Designing an antibody against a YCII-related protein

A helical glutamate stands out on the target, a YCII-related domain-containing protein from Gammaproteobacteria. In the starting complex, both chains of an antibody Fv meet over it. All structures and effects described here come from computation, with none measured in the laboratory.

Target: MKQYAVVAYDYTDAEAIDRRIAHREAHLEGLRQLARQGHFLSGGAILNEEGKMIGSNAHFLFADRQALDAWLATEPYMTGRVWEDVNIREVRLFDPHG

Starting antibody: VH: QVQLVQSGAEVKKPGASVKVSCKASGYTFTDAFIHWVRQAPGQGLEWMGRILPLNGNTKYAPRLQDRVTMTRDTSTSTVYMELSSLRSEDTAVYYCARLLIKELSIDYWGQGTTVTVSS VL: DVVMTQSPLSLPVTLGQPASISCKSSQSLLLSGGTNVLNWFQQRPGQSPRRLIYEGSNRASGVPDRFSGSGSGTDFTLKISRVEAEDVGVYYCMQLMSFPLTFGQGTRLEIK

Modelled complex:
Amino acid sequence: MKQYAVVAYDYTDAEAIDRRIAHREAHLEGLRQLARQGHFLSGGAILNEEGKMIGSNAHFLFADRQALDAWLATEPYMTGRVWEDVNIREVRLFDPHG
Amino acid sequence: QVQLVQSGAEVKKPGASVKVSCKASGYTFTDAFIHWVRQAPGQGLEWMGRILPLNGNTKYAPRLQDRVTMTRDTSTSTVYMELSSLRSEDTAVYYCARLLIKELSIDYWGQGTTVTVSS
Amino acid sequence: DVVMTQSPLSLPVTLGQPASISCKSSQSLLLSGGTNVLNWFQQRPGQSPRRLIYEGSNRASGVPDRFSGSGSGTDFTLKISRVEAEDVGVYYCMQLMSFPLTFGQGTRLEIK
Repeated sequence: MKQYAVVAYDYTDAEAIDRRIAHREAHLEGLRQLARQGHFLSGGAILNEEGKMIGSNAHFLFADRQALDAWLATEPYMTGRVWEDVNIREVRLFDPHG
Repeated sequence: QVQLVQSGAEVKKPGASVKVSCKASGYTFTDAFIHWVRQAPGQGLEWMGRILPLNGNTKYAPRLQDRVTMTRDTSTSTVYMELSSLRSEDTAVYYCARLLIKELSIDYWGQGTTVTVSS
Repeated sequence: DVVMTQSPLSLPVTLGQPASISCKSSQSLLLSGGTNVLNWFQQRPGQSPRRLIYEGSNRASGVPDRFSGSGSGTDFTLKISRVEAEDVGVYYCMQLMSFPLTFGQGTRLEIK
């Protein structure tokens, strides 16, 4: 199993924020399901200086990049055109509790 | 098959209101935005506003925001646009149009509703 | 408001010849991830508009391949490689970058 960082920035067109609002519950429920399966480790919104959400950053555990990409293709923020710019890197996360 | 079917033509006097309906079929009504665009005789297209049927959120063109109201009825898959305090310059064909989120574009237009405002 | 400027406003074309329509935006329509939020529509006489191009260059389903869109940022072009009789109508560009959404003035294509 490999750890991945996903850093995504939202679309900024006129309707982008309302697409994020519309897809938020499906997105969160998908992440809860991944967390129960051990695939979602941590994450949250990226904020601008005014405290408004402009993207997301998250850490995942998948067998390989192909497995992550397959999940991403069904992700509500991808299919709902919320995330425009998605950057993925394999990472090694530090665990401060152990 | 996507369809947006609008209500019939209206003739109104200045100062009255008009309410145009737009019934959607052939897709999940709550999955797309519905925009309203009007076209005065011999003129171009003017965006009036839009509604997201999922939650009822609206945005209106600033020039019209004090006179326009958009609502929806999810049980009948219908959007309504009401324009009040009508003036002769509101004479136009009024279109509803679906904005498809997947392609970030208006992909289907209703047949149009002619509203004539004359004294 | 984002101002969309089309040229020419009137475009007489000989059947079978190419046509080109310019659309210029007062602000960039290019998002940081590379998407241009610009649409092109065709309105035939007496009909509702129909979609031709989305995101600046993507041809909509059912639109003949003689139609193409190009450009980015502030300058966009719609081309018809060989004009046919059914191409008569008014062509509009529209931006989706900021509210209020705005259209160009329209270009009337006619067969000479």

Numbering runs sequentially along each chain. That glutamate is Glu15, in an acidic site that includes target Asp13, Asp18, Glu84 and Asp85.

Light-chain Ser98 only grazes target Ala14. What does mutating Ser98 to Leu do?

Result: Predicted binding is about the same. Leucine also just brushes Ala14, so its extra bulk apparently goes unused. The starting design remains the best design so far.

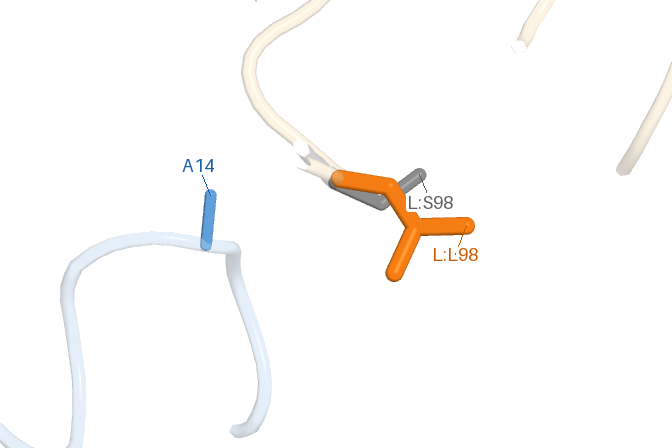
Light-chain Ser98 to Leu beside target Ala14, with the old side chain gray, the new one orange and the target blue. Each close-up shows one of several predicted models, with close polar atoms joined by dashes; the description keeps to bonds found in a majority of the models.

Heavy-chain Arg50 forms salt bridges with target Glu15 and Asp18, heavy-chain Glu103 skims target Arg81, and the light-chain Gly33 backbone hydrogen-bonds to target Glu84. What if we combine Arg50 to Asn, Glu103 to Asp and Gly33 to Tyr?

Result: Little change is expected, and none is kept. Asn50 hydrogen-bonds to Glu15, Asp103 stays marginal, and Tyr33 rests against target Tyr9, Glu84 and Asp85. Heavy-chain Lys59 now pairs with Asp18, so gains may offset losses.

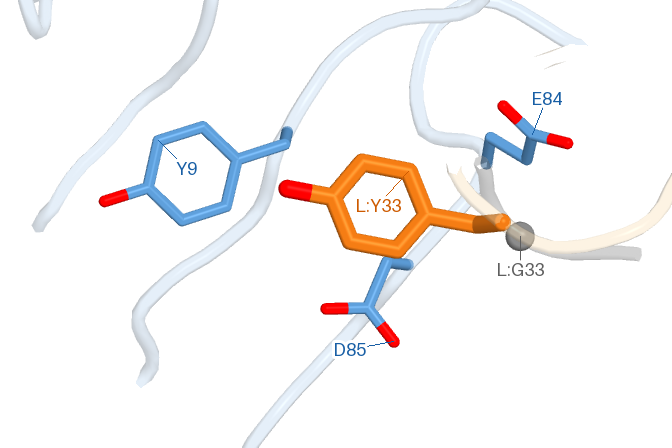
Light-chain Gly33 to Tyr, with target Tyr9, Glu84 and Asp85.

What about light-chain Gly33 to Lys, Met97 to Lys and Leu101 to Pro? Gly33 bonds to target Glu84, Met97 bonds backbone to backbone with target Ala14, and Leu101 scarcely reaches Ala14.

Result: Predicted binding is weaker, and the set is dropped. Both backbone bonds survive and Lys33 pairs with target Asp85, but Pro101 has no lasting contact, and light-chain Leu31 and Gly34 leave Glu84. Proline may distort its loop, though this design cannot isolate that.

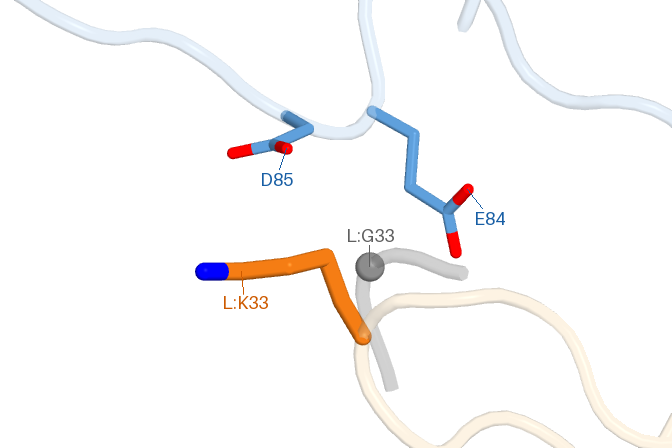
Light-chain Gly33 to Lys, with target Glu84 and Asp85.

The ring of light-chain Phe99 lies against target Ala14 and Glu15. How does Phe99 to Ala fare?

Result: The mutation is expected to hurt. Alanine hardly reaches Ala14, and light-chain Gly34 and Thr35 lose their hydrogen bonds to target Glu84. A methyl group probably covers too little of this surface.

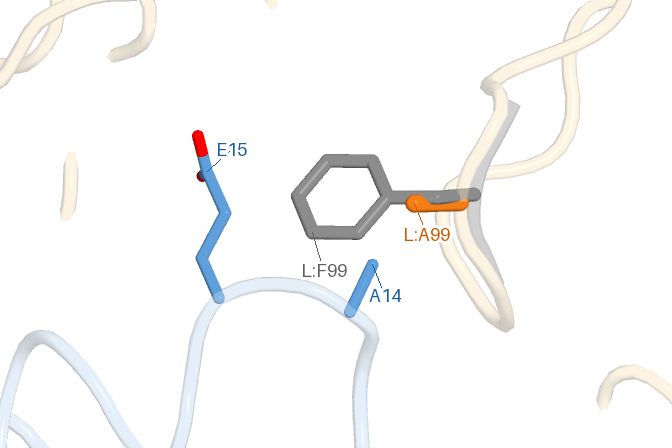
Light-chain Phe99 to Ala, with target Ala14 and Glu15.

Suppose light-chain Phe99 to Leu comes with light-chain Met97 to Ile, at the backbone bond to target Ala14, and Ser32 to Glu, at the fringe of target Glu84. What follows?

Result: This design is predicted to bind more weakly. Ile97 keeps the bond, Glu32 stays peripheral, and Leu99 touches Ala14 but loses target Glu15. The missing ring may be responsible, as may an added acid near Glu84.

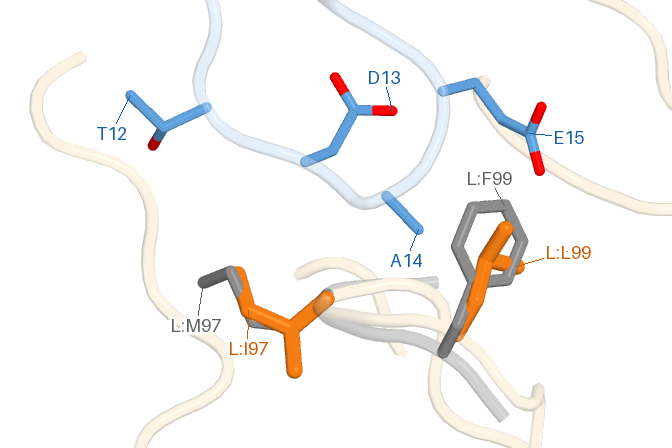
Light-chain Met97 to Ile and Phe99 to Leu, with target Thr12, Asp13, Ala14 and Glu15.

Heavy-chain Leu104 sits against target Tyr11, Arg19 and Arg81. What comes of Leu104 to Val?

Result: Predicted binding hardly moves, so leucine stays. Valine retains only Arg81, while heavy-chain Ile101 shifts from Arg81 to target His23. Leucine's full reach seems dispensable.

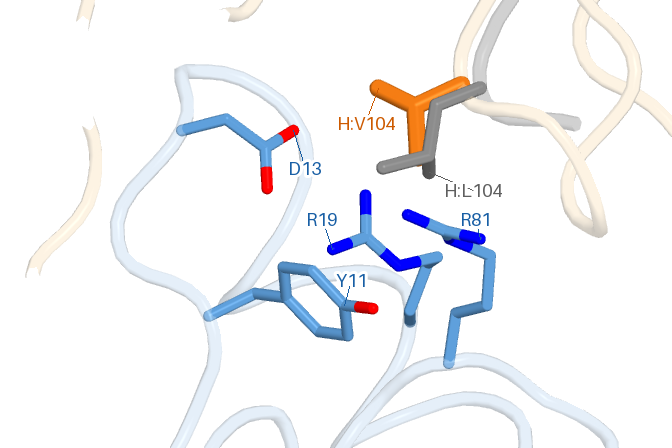
Heavy-chain Leu104 to Val, with target Tyr11, Asp13, Arg19 and Arg81.

Light-chain Leu31 nestles among target Tyr11, Thr12, Asp13 and Glu84. What would you expect from Leu31 to Lys?

Result: Predicted binding is far weaker, and no reliable model of the complex emerges. Despite the nearby acids, this spot probably prefers a compact hydrophobic group to a charge that must shed water.

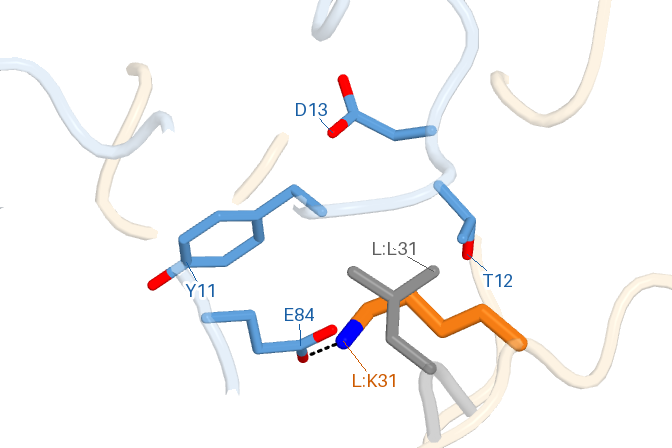
Light-chain Leu31 to Lys, with target Tyr11, Thr12, Asp13 and Glu84.

Heavy-chain Leu52 lightly touches target Asp18 and Ala22, and heavy-chain Ile101 contacts target Arg19, Gly80 and Arg81. What happens with Leu52 to Lys and Ile101 to Trp, plus light-chain Leu31 to Arg beside target Tyr11?

Result: The combination is expected to hurt greatly, and the antibody cannot be placed with confidence. A positive charge at position 31 is again suspect, but either heavy-chain mutation could contribute.

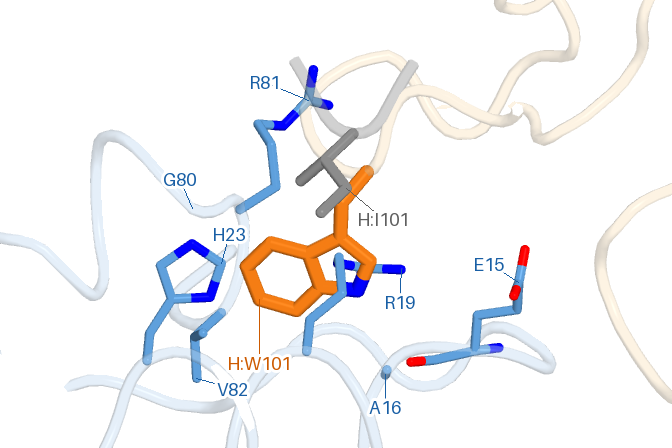
Heavy-chain Ile101 to Trp, overlaid on the earlier design's pose, with target residues including Arg19, His23, Gly80 and Arg81.

Light-chain Met97 bonds to the backbone of target Ala14. Does Met97 to Tyr change anything?

Result: Predicted binding is essentially unchanged, and we continue from the starting design. Tyrosine makes the same bond, presumably because a backbone contact asks little of the side chain.

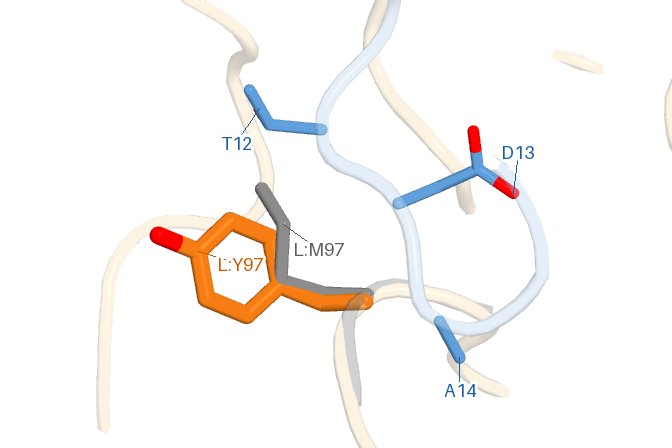
Light-chain Met97 to Tyr, with target Thr12, Asp13 and Ala14.

Heavy-chain Phe33 covers target Glu15, Asp18 and Arg19, heavy-chain Leu99 grazes Glu15, and light-chain Phe99 meets target Ala14 and Glu15. How do Phe33 to Tyr, Leu99 to Gln and Phe99 to Glu fare together?

Result: The design is predicted to bind far more weakly, with no trustworthy structure to inspect. Replacing a ring with an acid beside Glu15 is one plausible cause.

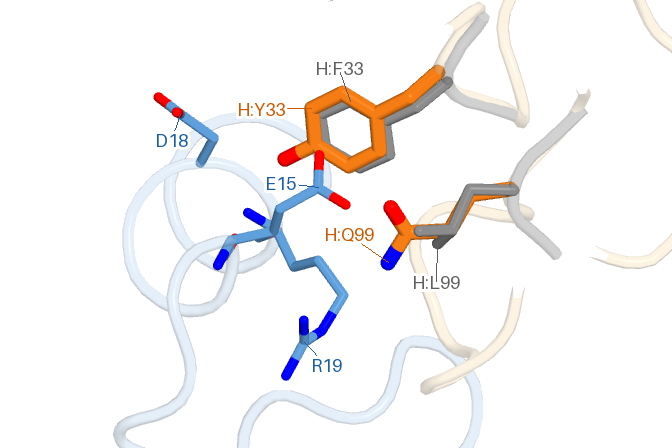
Heavy-chain Phe33 to Tyr and Leu99 to Gln, overlaid on the earlier design's pose, with target Glu15, Asp18 and Arg19.

Through their backbones, heavy-chain Lys102 bonds to target Arg81, and light-chain Leu96 and Met97 bond to target Ala14. What about Lys102 to Asp, Leu96 to Val and Met97 to Lys?

Result: Predicted binding is stronger, making this the best design so far, and all three mutations carry forward. Asp102 hydrogen-bonds to target His23 and leans on Gly80, while the Ala14 bonds persist. Heavy-chain Ile101 trades Gly80 and Arg81 for target Ala22 and His23. An acid may suit this more basic corner, although the light-chain mutations could share the credit.

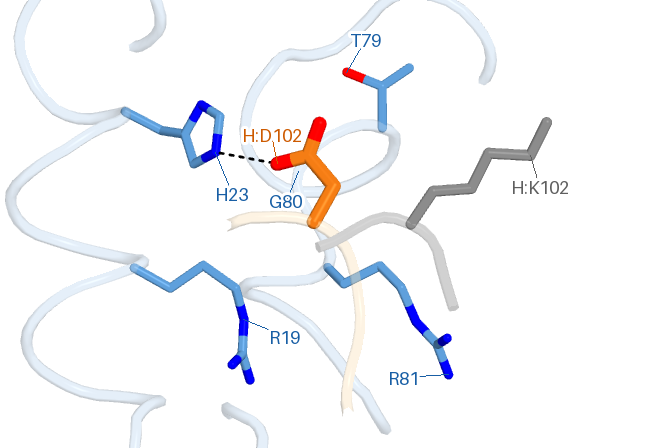
Heavy-chain Lys102 to Asp, with target Arg19, His23, Thr79, Gly80 and Arg81.

Now heavy-chain Asp102 holds target His23 and Gly80, heavy-chain Leu104 touches target Tyr11, Asp13 and Arg81, and light-chain Val96 bonds to target Ala14. Where do Asp102 to Gly, Leu104 to Phe and Val96 to Thr lead?

Result: Much weaker binding is predicted, so none is kept. Phe104 and Thr96 retain their predecessors' partners, while Gly102 gives up His23 and Gly80 for a backbone bond to Arg81. Losing aspartate's contacts and loosening the loop may be costly, but the effects cannot be separated.

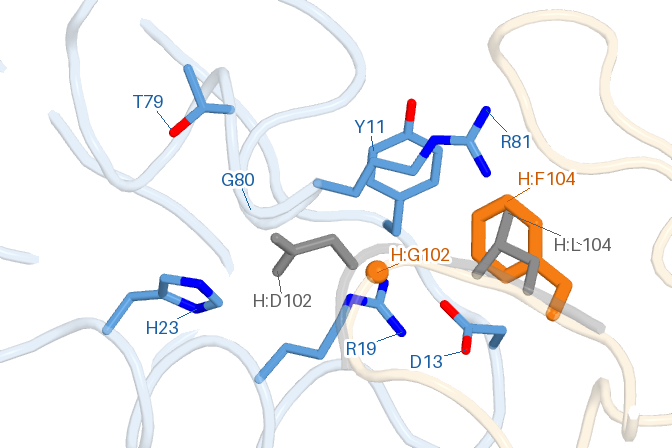
Heavy-chain Leu104 to Phe and Asp102 to Gly, with target residues including Tyr11, Asp13, His23, Gly80 and Arg81.

Heavy-chain Leu99 still just reaches target Glu15. What does Leu99 to Gln do alone?

Result: It is expected to help, and joins the best design so far. Glutamine's own contact remains faint, offering no direct explanation. Heavy-chain Arg50 settles against Glu15 and heavy-chain Glu103 forms a salt bridge with target Arg81, while heavy-chain His35 loses its Glu15 bond. This mutation appeared earlier in a design that fared very poorly, so a group's outcome need not describe each member.

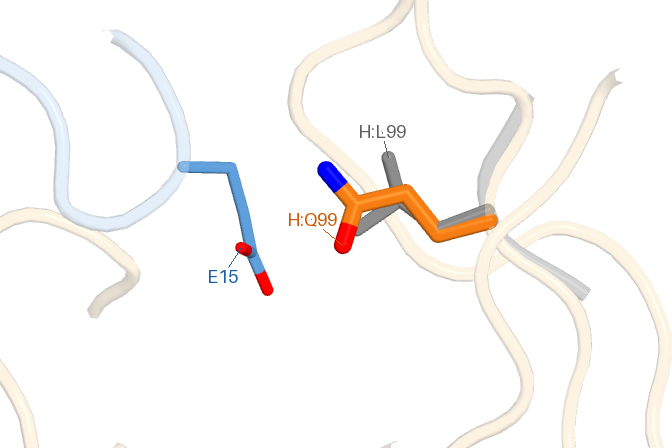
Heavy-chain Leu99 to Gln, with target Glu15.

Return to light-chain Gly33, whose backbone bonds to target Glu84. What does Gly33 to Lys do by itself?

Result: The antibody is predicted to bind more tightly, and the lysine is kept. It preserves that bond and lies along target Glu84 and Asp85. Light-chain Ser32 now bonds to Glu84 as light-chain Leu31 and Gly34 release it, and light-chain Lys97 bonds to the target Thr12 backbone. A long, positive side chain probably suits this acidic patch, suggesting that its companions or the different background explain its earlier showing.

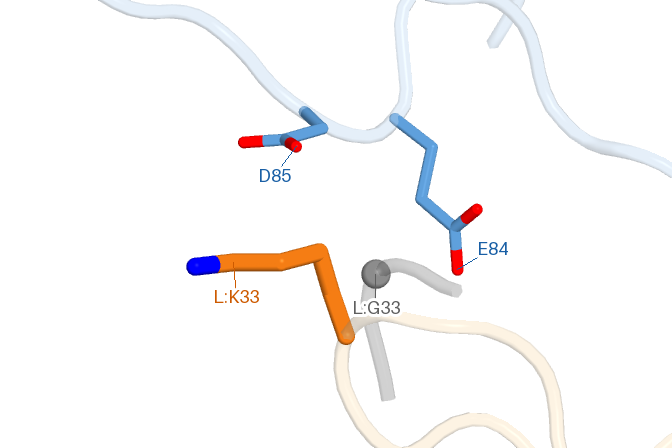
Light-chain Gly33 to Lys, with target Glu84 and Asp85.

Light-chain Leu31 now rests on target Tyr11, light-chain Thr35 skims target Tyr11 and Arg81, and light-chain Lys97 bonds to target Thr12 and Ala14. What of Leu31 to His, Thr35 to Gln and Lys97 to Trp?

Result: Predicted binding is far weaker, and the set is discarded. His31 touches target Tyr11, Thr12, Asp13 and Glu84 and bonds to Thr12, and Gln35 bonds to Tyr11. However, Trp97 loses the Thr12 bond and heavy-chain Glu103 loses its salt bridge. Burying polar groups may cost more than their new contacts repay.

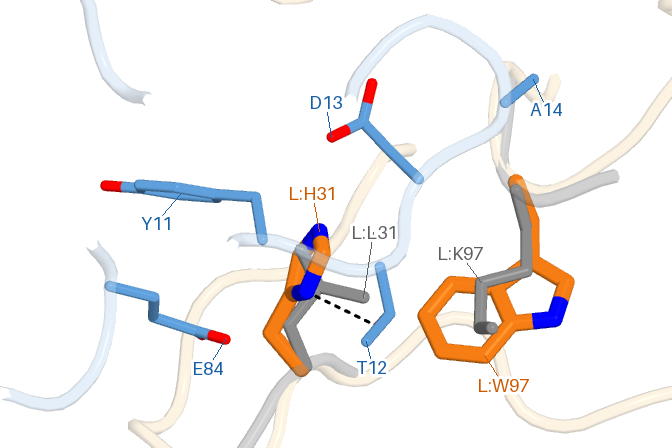
Light-chain Leu31 to His and Lys97 to Trp, with target Tyr11, Thr12, Asp13, Ala14 and Glu84.

Light-chain Phe99 still covers target Ala14 and Glu15. How does Phe99 to Glu fare alone?

Result: The mutation is expected to hurt and is not kept. It puts a negative charge close to Glu15, probably adding repulsion to the loss of the ring.

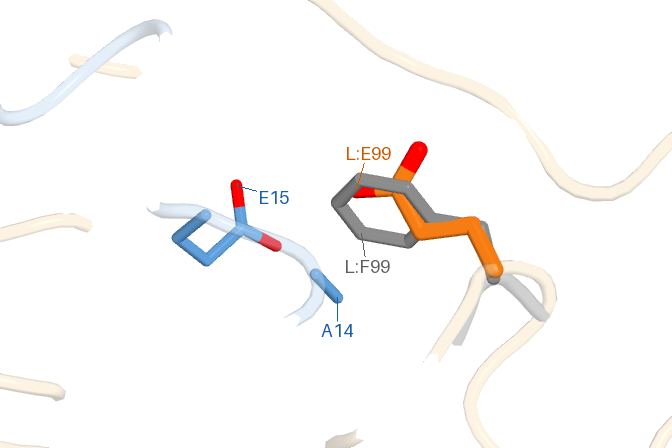
Light-chain Phe99 to Glu, with target Ala14 and Glu15.

The best design overall carries heavy-chain Leu99 to Gln and Lys102 to Asp, with light-chain Gly33 to Lys, Leu96 to Val and Met97 to Lys. It is predicted to bind far more tightly than the start, through a confidently modelled interface.

Final antibody: VH: QVQLVQSGAEVKKPGASVKVSCKASGYTFTDAFIHWVRQAPGQGLEWMGRILPLNGNTKYAPRLQDRVTMTRDTSTSTVYMELSSLRSEDTAVYYCARQLIDELSIDYWGQGTTVTVSS VL: DVVMTQSPLSLPVTLGQPASISCKSSQSLLLSKGTNVLNWFQQRPGQSPRRLIYEGSNRASGVPDRFSGSGSGTDFTLKISRVEAEDVGVYYCMQVKSFPLTFGQGTRLEIK

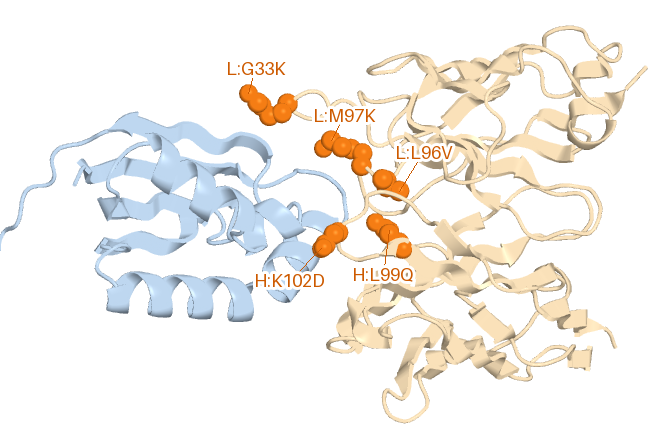
The whole final complex, with the target pale blue, the antibody pale orange and side chains that differ from the start as orange spheres.

So what does this target want? The predictions favor hydrophobic cover from light-chain Leu31 on target Tyr11 and an aromatic ring at light-chain 99 over target Ala14 and Glu15. Light-chain 96 and 97 hold Ala14 through their backbones, and 97 accepts varied side chains.

Around these, the predictions favor locally matched charge: lysine at light-chain 33 beside target Glu84 and Asp85 and, less certainly, acids at heavy-chain 102 and 103 facing target His23 and Arg81. Heavy-chain Phe33 and Arg50 engage target Glu15 and Asp18, though the arginine may be replaceable, and glutamine is preferred to leucine at nearby heavy-chain 99. Aliphatic side chains at heavy-chain 101 and 104 cover target Arg19 and Arg81. The predictions argue against charged or polar replacements for light-chain Leu31, against shrinking light-chain Phe99, and against putting an acid there beside target Glu15.